The chemical problem here is a surface that mixes its charges. The target is the 50S ribosomal protein L30, a component of the large ribosomal subunit. Its sequence is rich in lysine but also carries many aspartates and glutamates, with tyrosines and leucines scattered among them. A binder must answer each charge with its opposite and still find apolar footholds.

The binder is an antibody Fv, made of a VH and a VL chain. Every structure and every verdict below is computed from a modelled interface, not measured, so real binding remains unknown. Each variant is compared with the best design so far, the parent. Residues are counted sequentially along each chain, so the numbers may differ from standard antibody schemes.

Target, L30: MKDLKTALKDGKVTIGTSRTLKFLKLGKLKKVYTAVNCPSEIKDDIKHYSNLNEIPLVELKENNEEVGILCKKTFFISVLGI

Starting design, VH and VL: VH: QVQLQQSRAELARPGASVKMSCKASGYDFTKDDIQWVKQRPGQALEWIGYIIPIGGATKNNQKFKDKATLTADKSSSTAYMQLSSLTSDDSAVYYCARYGSYGAYWGQGTTLTVSS VL: DIVLTQSPAILSVTPGDSVSLSCRASQSVSDYLHWYQQRSHESPRLLITYASRLASGIPSRFSGNGSGTDFTLNINSVETEDFGMYFCQQDSRLPLTFGGGTKLEIK

Computed backbone of the complex, before any changes:
């Protein structure tokens, strides 16, 4: 959580499922986060590629609405990367 | 419909090399990993490694680091595995497989027989 | 490497019986545990992903449970098409590893 808050302050957060999954597959992330209500198909893909590329996955307690608020966005966010 | 079509059975002599193929259709080949697995008769499956074609990332099981070389050709949607310095222990069925959220898709296997 | 130990090695049953197959990991794999079926002369087929999630197209008589180190595949009312080999596989840590398998055979 600390790492995510720091990255948010610095503007160094990848936001959204499609973009985060792409960067995860390329091995361009230090850490990936999923909201507690992240859809299972998306979560499975995130789990798979985070393990293959040995990138830590943090499963947040927050739901996708709360994550959107944390990121100061007007939309729901299920997946983030730093 | 997703399909992985593997190359035909191979017969080789000790010390030779073979290159087998895994042609993908029915999905975007560049976006998903291709896993390679070895199965000797009566033995557990062994993971050889993977390739993710979009970035060319590969990893091999340490057991196969000097045995197997994984490549991909995005233009033909085909993954390749080259096995080198063949011995009788390399005689096995080799599978390629692709993961998705609801289903791994497996090729039909390529049988390699190494005999003198 | 994470070792997956399956038991029993052979399970002989009559169609209609219900059975449980065990997979034990040498260290925690969380829920990163998957089950495959392999019939004679066929490629493996995914049955259960992430310990308990039924793969697409798999009959509901198959189910899975467990977390950490102890996992179970359940087959409720075995059908004749279910005979064959069953493997667990983990992808919590590289290298990916498979169990030695359980052979389900007709009594």
């Amino acid at each position: 959580m600390k790492d995510l808050k720091t990255a948010l302050k610095d503007g160094k957060v990848t936001i959204g499922t499609s973009r985060t999954l792409k960067f995860l597959k390329l091995g361009k992330l230090k850490k990936v986060y999923t909201a507690v209500n992240c859809p299972s198909e998306i979560k499975d893909d995130i789990k798979h590629y985070s393990n293959l590329n040995e990138i830590p996955l943090v499963e947040l307690k927050e739901n996708n609405e709360e994550v959107g608020i944390l990121c100061k966005k007007t939309f729901f966010i299920s997946v983030l990367g730093i | 419909q997703v399909q992985l079509q593997q190359s035909r059975a191979e017969l080789a002599r000790p010390g030779a090399s073979v290159k087998m193929s895994c042609k993908a259709s029915g999905y975007d080949f560049t976006k998903d990993d291709i896993q390679w697995v070895k199965q000797r008769p009566g033995q557990a499956l062994e993971w050889i490694g993977y390739i993710i074609p979009i970035g060319g990332a590969t990893k091999n099981n340490q057991k196969f680091k000097d045995k197997a070389t994984l490549t991909a050709d995005k233009s033909s949607s085909t993954a390749y595995m080259q096995l080198s310095s063949l011995t009788s222990d390399d005689s096995a069925v080799y599978y390629c497989a692709r993961y998705g959220s609801y289903g791994a898709y497996w090729g039909q296997g390529t049988t390699l027989t190494v005999s003198s | 490497d994470i070792v997956l130990t399956q038991s029993p090695a052979i399970l002989s049953v009559t169609p209609g019986d219900s059975v449980s197959l065990s997979c034990r990991a040498s260290q925690s794999v969380s829920d990163y545990l998957h089950w495959y079926q392999q019939r004679s002369h066929e490629s493996p087929r995914l049955l259960i992903t992430y310990a308990s999630r039924l793969a697409s197209g798999i009959p509901s008589r198959f189910s899975g449970n467990g977390s950490g180190t102890d996992f179970t595949l359940n087959i409720n009312s075995v059908e004749t098409e279910d005979f064959g080999m069953y493997f667990c596989q983990q992808d919590s840590r590289l290298p990916l590893t498979f169990g030695g398998g359980t052979k389900l055979e007709i009594k």

The model finds no trustworthy placement for this starting design, so its contacts cannot be described.

## VH Asp32Ser with VL Tyr50Trp

With VH Asp32Ser and VL Tyr50Trp, predicted binding improves. Ser32, in CDR-H1, only grazes the target's Lys25. Trp50, in CDR-L2, hydrogen-bonds to target Asp44 and lies against Asp44, Lys47 and His48. The broad aromatic ring probably offers useful surface, but the two changes came together and cannot be ranked. Both carry forward into the new parent.

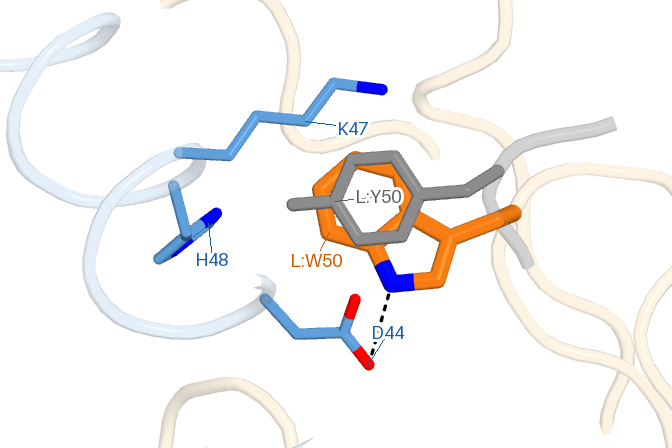
VL Tyr50Trp beside target residues Asp44, Lys47 and His48; the old side chain is gray, the new one orange and the target's residues blue. Here and below, any dashes link polar atoms that lie close in one sampled model; the discussion ignores those that don't recur across predictions.

## VH Asp33Gln

In terms of binding, VH Asp33Gln is predicted to be a large step backward from the parent. In the parent, Asp33 in CDR-H1 forms a salt bridge with target Lys25, hydrogen-bonds to Tyr49 and packs against both. With Gln33 the model no longer settles on a reliable pose. Glutamine is polar but uncharged, so it cannot replace the salt bridge, which likely matters here. The parent stays.

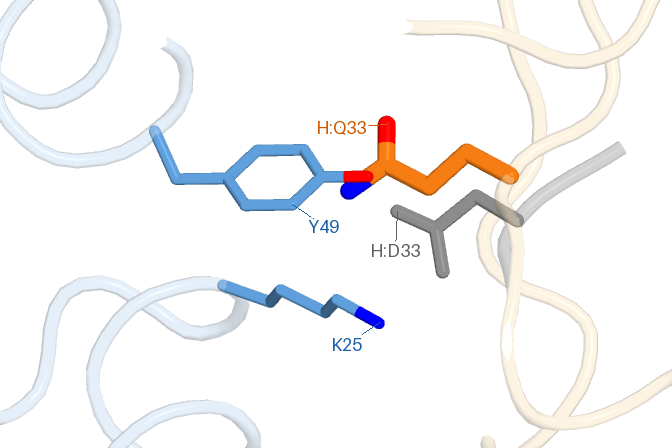
VH Asp33Gln, with target residues Lys25 and Tyr49.

## VH Asp33Ile, VH Tyr50Arg and VL Asp31Asn

VH Asp33Ile, VH Tyr50Arg and VL Asp31Asn in the binder: likely a much poorer binder than the parent. Before the change, VH Asp33 pairs with target Lys25, VH Tyr50 in CDR-H2 lightly touches Tyr49 and Leu52, and VL Asp31 in CDR-L1 forms a salt bridge with Lys47. Afterward no dependable pose remains. Two substitutions remove negative charges that face lysines, a plausible cause, though the trio cannot be untangled. The parent is unchanged.

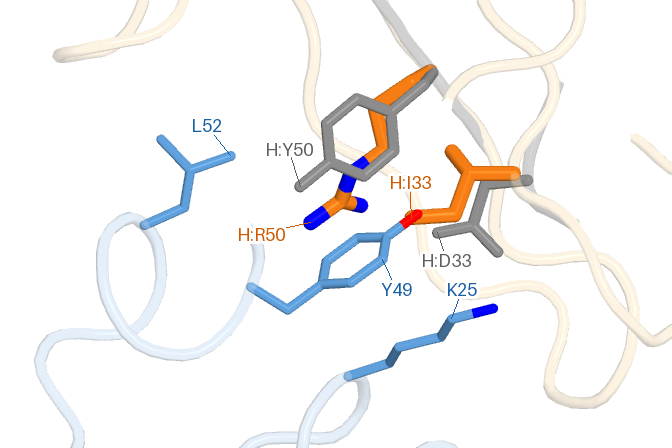
VH Asp33Ile and VH Tyr50Arg, laid onto the earlier design's pose, with target residues Lys25, Tyr49 and Leu52.

## VH Tyr99Phe with VH Tyr102Asp

Mutant VH Tyr99Phe and VH Tyr102Asp; target binding is predicted to be preserved. Both positions are in CDR-H3. Tyr99 packs on target Tyr49 and Leu52, while Phe99 just brushes His48. Tyr102 packs on Glu41 and Asp45, while Asp102 holds no lasting contact, perhaps because like charges repel. The pose shifts: VH Asp33 leaves Lys25 and hydrogen-bonds to His48 instead, with its backbone bonding to Tyr49. These new contacts may offset the losses. The parent is kept.

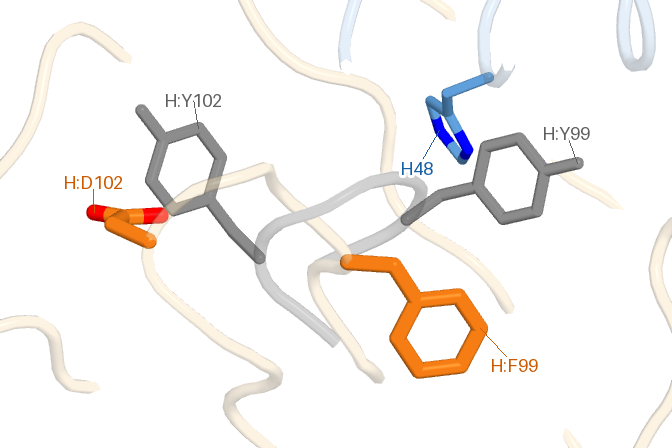
VH Tyr99Phe and VH Tyr102Asp near target His48, with the old binder laid onto the new pose.

## VL Asp31Leu

The likely effect of VL Asp31Leu is that binding gets weaker. Asp31 in the parent forms a salt bridge with target Lys47. Leucine has no charge to offer that lysine, which probably accounts for the loss, and the model finds no convincing pose. As a lone substitution, this one points directly at position 31. The parent stands.

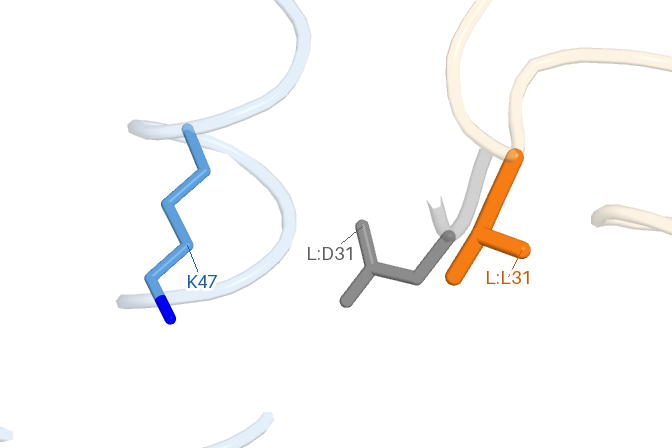
VL Asp31Leu, with target residue Lys47.

## VH Asp33Met, VH Lys59Glu and VH Ser101Leu

With VH Asp33Met, VH Lys59Glu and VH Ser101Leu, predicted binding weakens greatly. The parent's Asp33 pairs with target Lys25, Lys59 in CDR-H2 skims Asn53, and Ser101 in CDR-H3 packs on Asp44. None of these contacts can be placed confidently in the variant. Loss of the charge at 33 again fits the result, but the other two changes may contribute. The parent is retained.

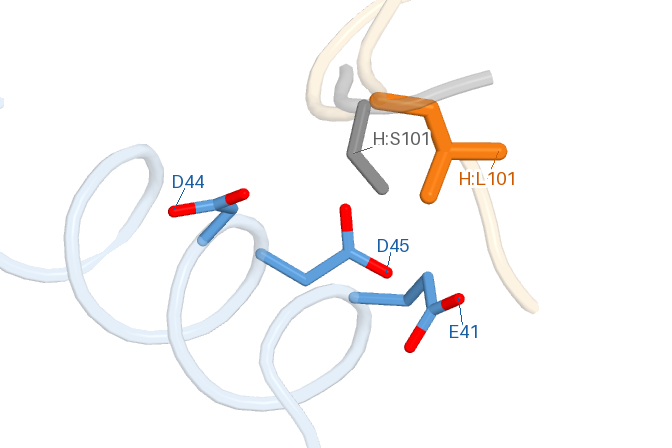
VH Ser101Leu, with target residues Glu41, Asp44 and Asp45.

## VH Tyr99Lys, VH Tyr102Arg and VL Trp50Tyr

In terms of binding, the combination of VH Tyr99Lys, VH Tyr102Arg and VL Trp50Tyr is predicted to be a large step backward from the parent. It gives up aromatic contacts from Tyr99 to target Tyr49 and Leu52, and from Tyr102 to Glu41 and Asp45. It also returns VL position 50 to its starting residue, removing the tryptophan that meets Asp44, Lys47 and His48. No reliable pose survives, so the contacts cannot show which change did the harm. The parent remains.

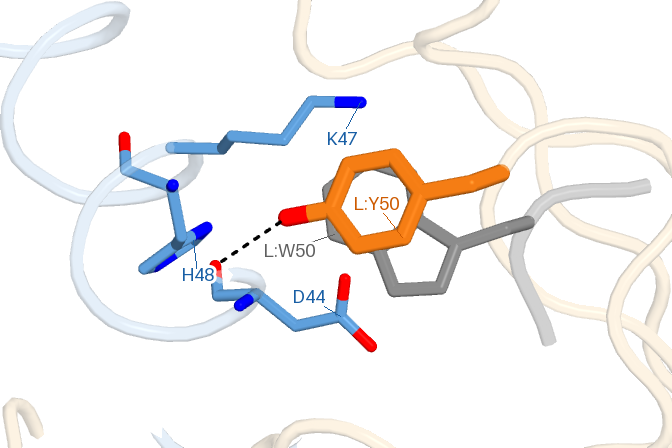
VL Trp50Tyr, with target residues Asp44, Lys47 and His48.

## VL Trp50Arg with VL Arg53His

VL Trp50Arg and VL Arg53His in the binder: likely on par with the parent. Both sit in CDR-L2, where Trp50 contacts target Asp44, Lys47 and His48, and Arg53 forms a salt bridge with Asp44. Neither replacement keeps a steady contact. VH takes up some of the slack: Tyr50 hydrogen-bonds to the backbone of Lys25, and Ala57 and Lys59 pack on Leu26. That compensation may explain the even result. The parent is not replaced.

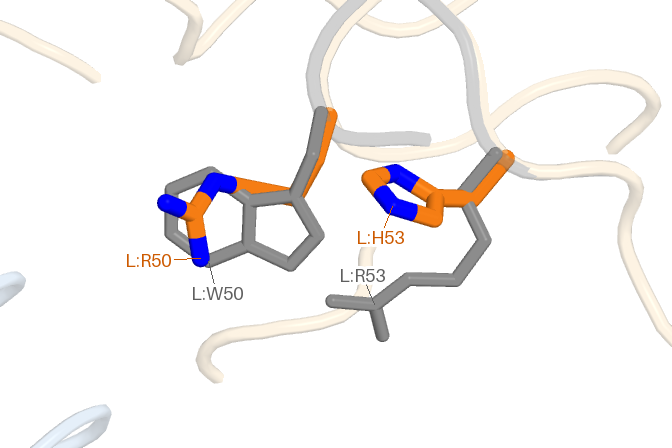
VL Trp50Arg and VL Arg53His, with the old binder laid onto the new pose; no target residue is close enough to be drawn.

## VH Lys31Phe with VH Tyr102Phe

Mutant VH Lys31Phe and VH Tyr102Phe; target binding is predicted to be preserved. Position 31, in CDR-H1, hydrogen-bonds to target Lys25 through its own backbone, so the bond survives the new side chain. Phe102 still packs on Glu41 but loses Asp45. With the main contacts kept, an even result is unsurprising. The parent carries on.

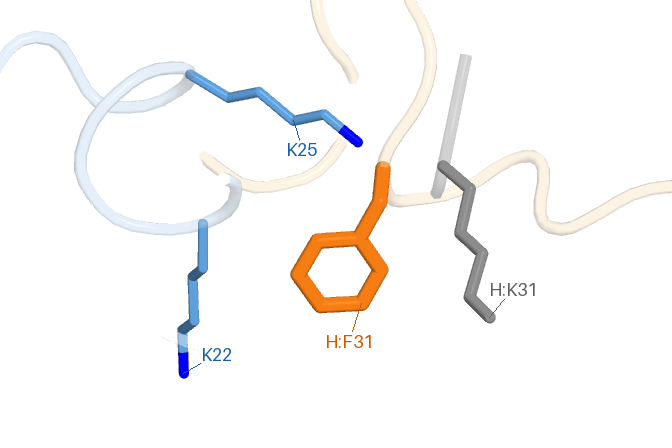
VH Lys31Phe, with target residues Lys22 and Lys25 and the old binder laid onto the new pose.

## VH Asp33Ser, VL Trp50Tyr and VL Arg93Glu

The likely effect of VH Asp33Ser, VL Trp50Tyr and VL Arg93Glu is that binding gets much weaker. The parent's VH Asp33 bonds with target Lys25 and Tyr49, VL Trp50 covers Asp44, Lys47 and His48, and VL Arg93 in CDR-L3 makes slight contact with Leu52. The variant has no pose worth trusting. Serine is polar but uncharged, so losing the Lys25 salt bridge is one likely factor among three changes. The parent holds.

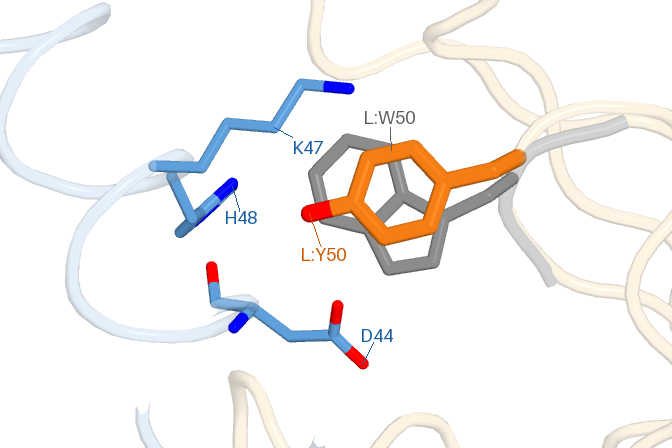
VL Trp50Tyr, laid onto the earlier design's pose, with target residues Asp44, Lys47 and His48.

## VL Asp91Arg

With VL Asp91Arg, predicted binding improves greatly. Asp91, in CDR-L3, hydrogen-bonds to and packs on target His48. Arg91 instead bonds to Asn51 through its backbone, and the whole pose shifts. VH Asp33 trades its Lys25 salt bridge for a hydrogen bond to His48, a backbone bond to Tyr49 and packing on Leu52. The listed contacts do not fully explain so large a gain. Arg91 joins the parent.

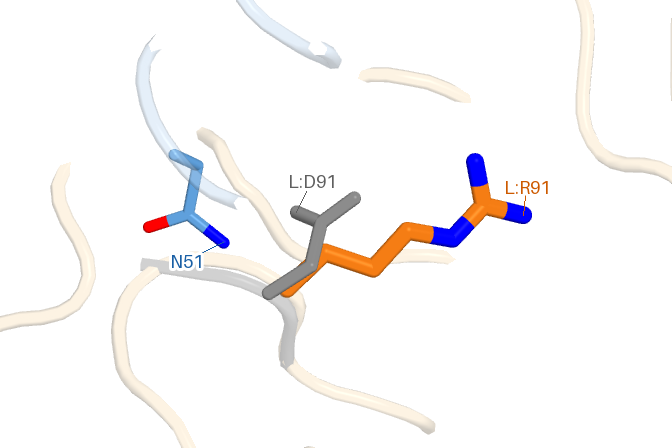
VL Asp91Arg, with target residue Asn51 and the old binder laid onto the new pose.

## VH Gln35Thr, VH Tyr102Trp and VL Leu94Glu

In terms of binding, VH Gln35Thr, VH Tyr102Trp and VL Leu94Glu together are a predicted step backward from the parent. Gln35, in CDR-H1, had only light contact with target His48 and Leu52, and Thr35 has none that lasts. Trp102 loses the hydrogen bond and packing that Tyr102 made with Glu41. In CDR-L3, Leu94 packs on Leu52 and Glu54, but Glu94 merely touches Leu52. Placing an acid near Glu54 is probably unhelpful, though the three effects are not separable. The parent stays.

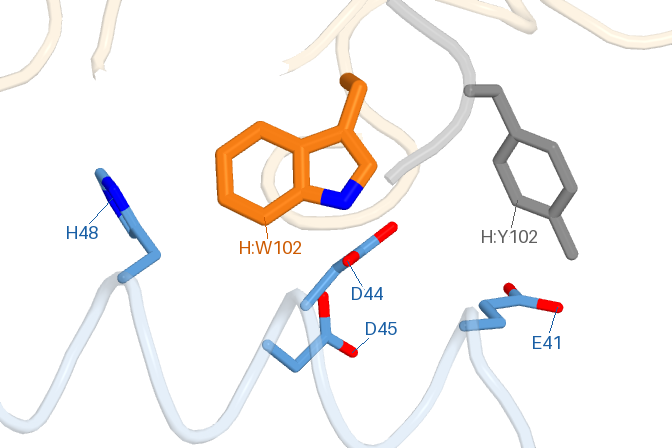
VH Tyr102Trp, with target residues Glu41, Asp44, Asp45 and His48.

## VH Gln35Tyr with VH Tyr102Ser

VH Gln35Tyr and VH Tyr102Ser in the binder: likely a poorer binder than the parent. Locally little seems lost, since Tyr35 gains a hydrogen bond to target His48 and Ser102 keeps its bond and packing with Glu41. Elsewhere, VH Asp33 returns to Lys25 and gives up His48, Leu52 and its backbone bond to Tyr49. That rearrangement may matter, but the contacts do not settle the question. The parent is unchanged.

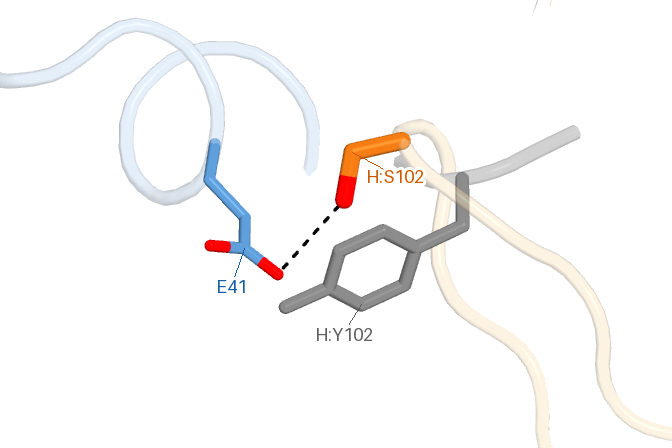
VH Tyr102Ser, with target residue Glu41.

## VL Arg91Trp

Mutant VL Arg91Trp; target binding is predicted to be greatly diminished. Trp91 keeps the backbone bond to target Asn51 and even adds packing on His48. Yet VL Asp31 loses its salt bridge with Lys47, and VL Tyr32 no longer packs there. Tryptophan's bulk may disturb these neighbors, an inference that only partly accounts for the size of the drop. Arg91 remains in the parent.

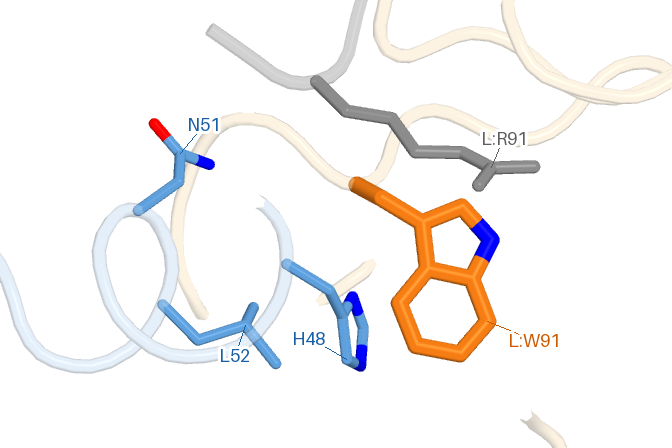
VL Arg91Trp, with target residues His48, Asn51 and Leu52.

## VH Tyr50Pro, VH Ala57Asn and VL Leu94Ile

The likely effect of VH Tyr50Pro, VH Ala57Asn and VL Leu94Ile is that binding gets stronger. Pro50 still packs on target Leu52 but loses Tyr50's hydrogen bonds to Asn53 and the Leu52 backbone. Asn57, in CDR-H2, gains a bond to the backbone of Lys25, which alanine's side chain could not make. Ile94 keeps Glu54 and drops Leu52, while VH Ser101 newly bonds to Asp44. The added polar contacts may outweigh the losses, but credit cannot be divided. All three enter the parent.

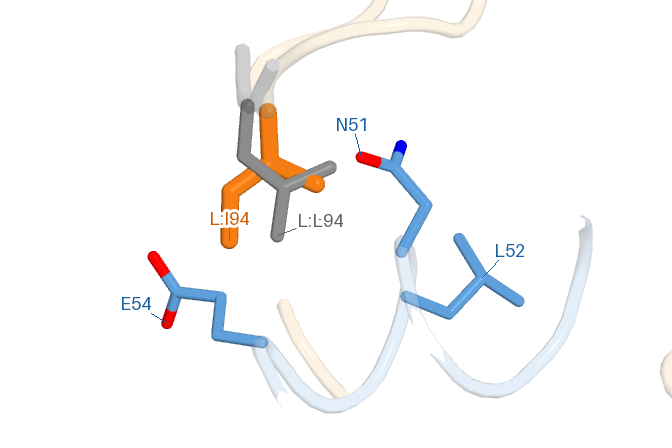
VL Leu94Ile, with target residues Asn51, Leu52 and Glu54.

## VH Tyr102Arg

With VH Tyr102Arg, predicted binding holds steady. Tyr102 now only skims target Ser40, whereas Arg102 packs on Glu41 and forms a salt bridge with it. Opposite charges suit each other, yet no overall gain appears. Perhaps the cost of burying a charged group cancels the benefit. The parent keeps Tyr102.

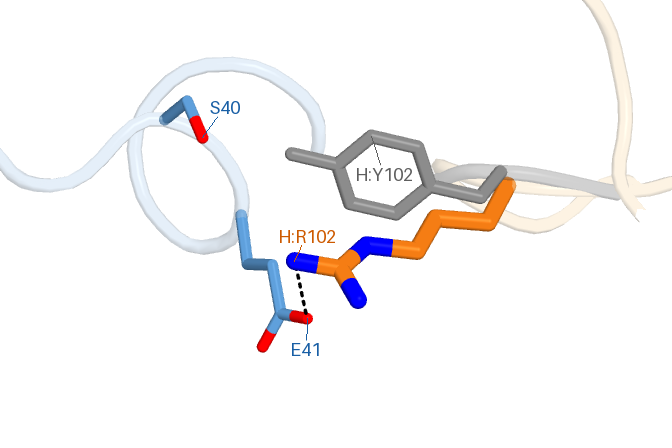
VH Tyr102Arg, with target residues Ser40 and Glu41.

## VL Trp50Glu

In terms of binding, VL Trp50Glu is a predicted step backward from the parent. Trp50 hydrogen-bonds to target Asp44 and packs on Asp44 and Lys47. Glu50 finds a salt bridge with Lys47 but puts a second negative charge close to Asp44, and VH Ser101 loses its bond to that same aspartate. Repulsion probably outweighs the new pairing. Trp50 stays in the parent.

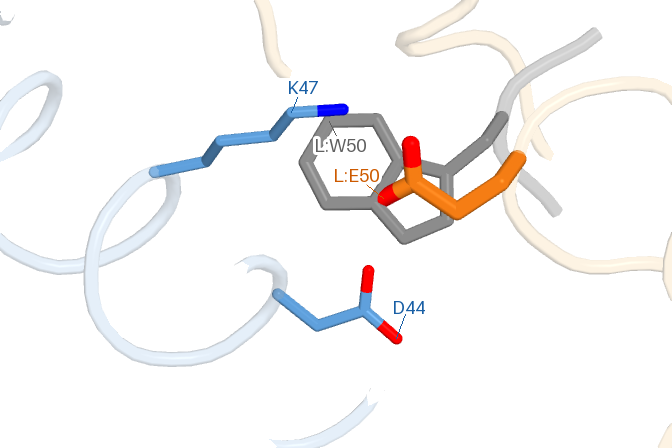
VL Trp50Glu, with target residues Asp44 and Lys47.

## VH Asp33His, VH Ser101Tyr and VL Arg93Thr

VH Asp33His, VH Ser101Tyr and VL Arg93Thr in the binder: likely a much poorer binder than the parent. In the parent, Asp33 bonds to target His48 and Tyr49, Ser101 bonds to Asp44, and VL Arg93 makes no steady contact. The variant yields no believable pose. Losing the acid at 33 and crowding the small serine site are both plausible causes, and neither is isolated. The parent stands.

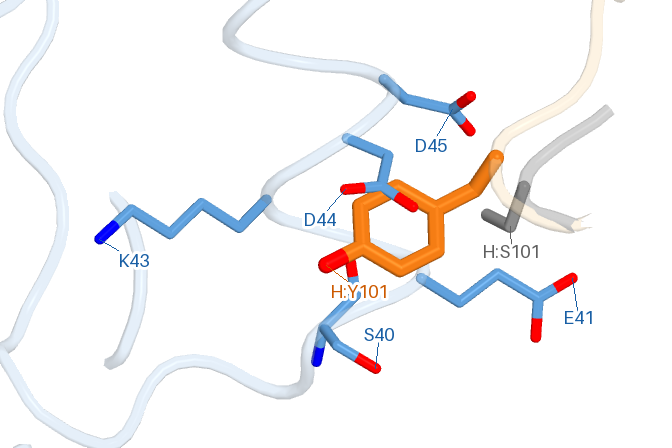
VH Ser101Tyr, laid onto the earlier design's pose, with target residues Ser40, Glu41, Lys43, Asp44 and Asp45.

## The best design and what this target wants

The best design carries VH Asp32Ser, Tyr50Pro and Ala57Asn, with VL Tyr50Trp, Asp91Arg and Leu94Ile. It is predicted to bind far better than the start, through an interface modelled with moderate confidence.

Final design, VH and VL: VH: QVQLQQSRAELARPGASVKMSCKASGYDFTKSDIQWVKQRPGQALEWIGPIIPIGGNTKNNQKFKDKATLTADKSSSTAYMQLSSLTSDDSAVYYCARYGSYGAYWGQGTTLTVSS VL: DIVLTQSPAILSVTPGDSVSLSCRASQSVSDYLHWYQQRSHESPRLLITWASRLASGIPSRFSGNGSGTDFTLNINSVETEDFGMYFCQQRSRIPLTFGGGTKLEIK

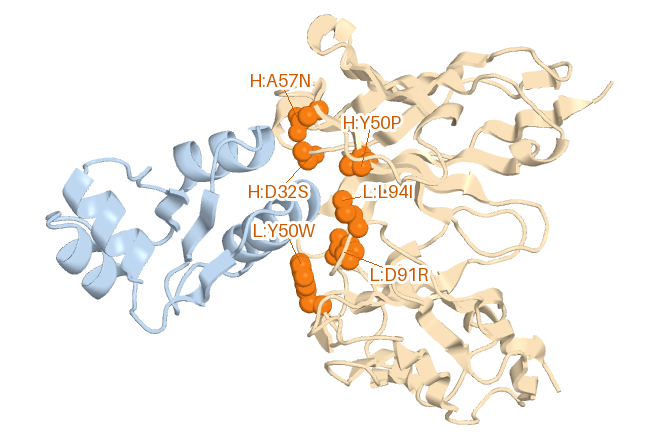
The whole final complex, with the target pale blue, the binder pale orange and the side chains that differ from the start shown as orange spheres.

The predictions favor an acid at VH 33, which meets the target's His48 and Tyr49 in the final pose. Glutamine alone fares far worse there, and every combination replacing this aspartate also falls far behind. They also favor an acid at VL 31, facing Lys47, since leucine alone weakens predicted binding.

Around target Asp44, the predictions favor tryptophan at VL 50 and advise against glutamate. The tryptophan is not strictly required, because arginine there, paired with a change at VL 53, comes out even. A small polar serine at VH 101 also serves Asp44; larger residues appear only in failed combinations, so that lesson is tentative.

At VL 91, arginine is favored over both aspartate and tryptophan, each comparison isolated, though the contacts do not fully say why. Proline at VH 50, asparagine at VH 57 and isoleucine at VL 94 are supported only as a group. VH 102 is forgiving: arginine alone changes little, and phenylalanine in a pair does no harm.

The broad guidance is to set acids against the target's lysines, keep added negative charge away from Asp44 and probably Glu54, and check whether a local change disturbs contacts elsewhere. A new bond on its own does not guarantee a better predicted binder.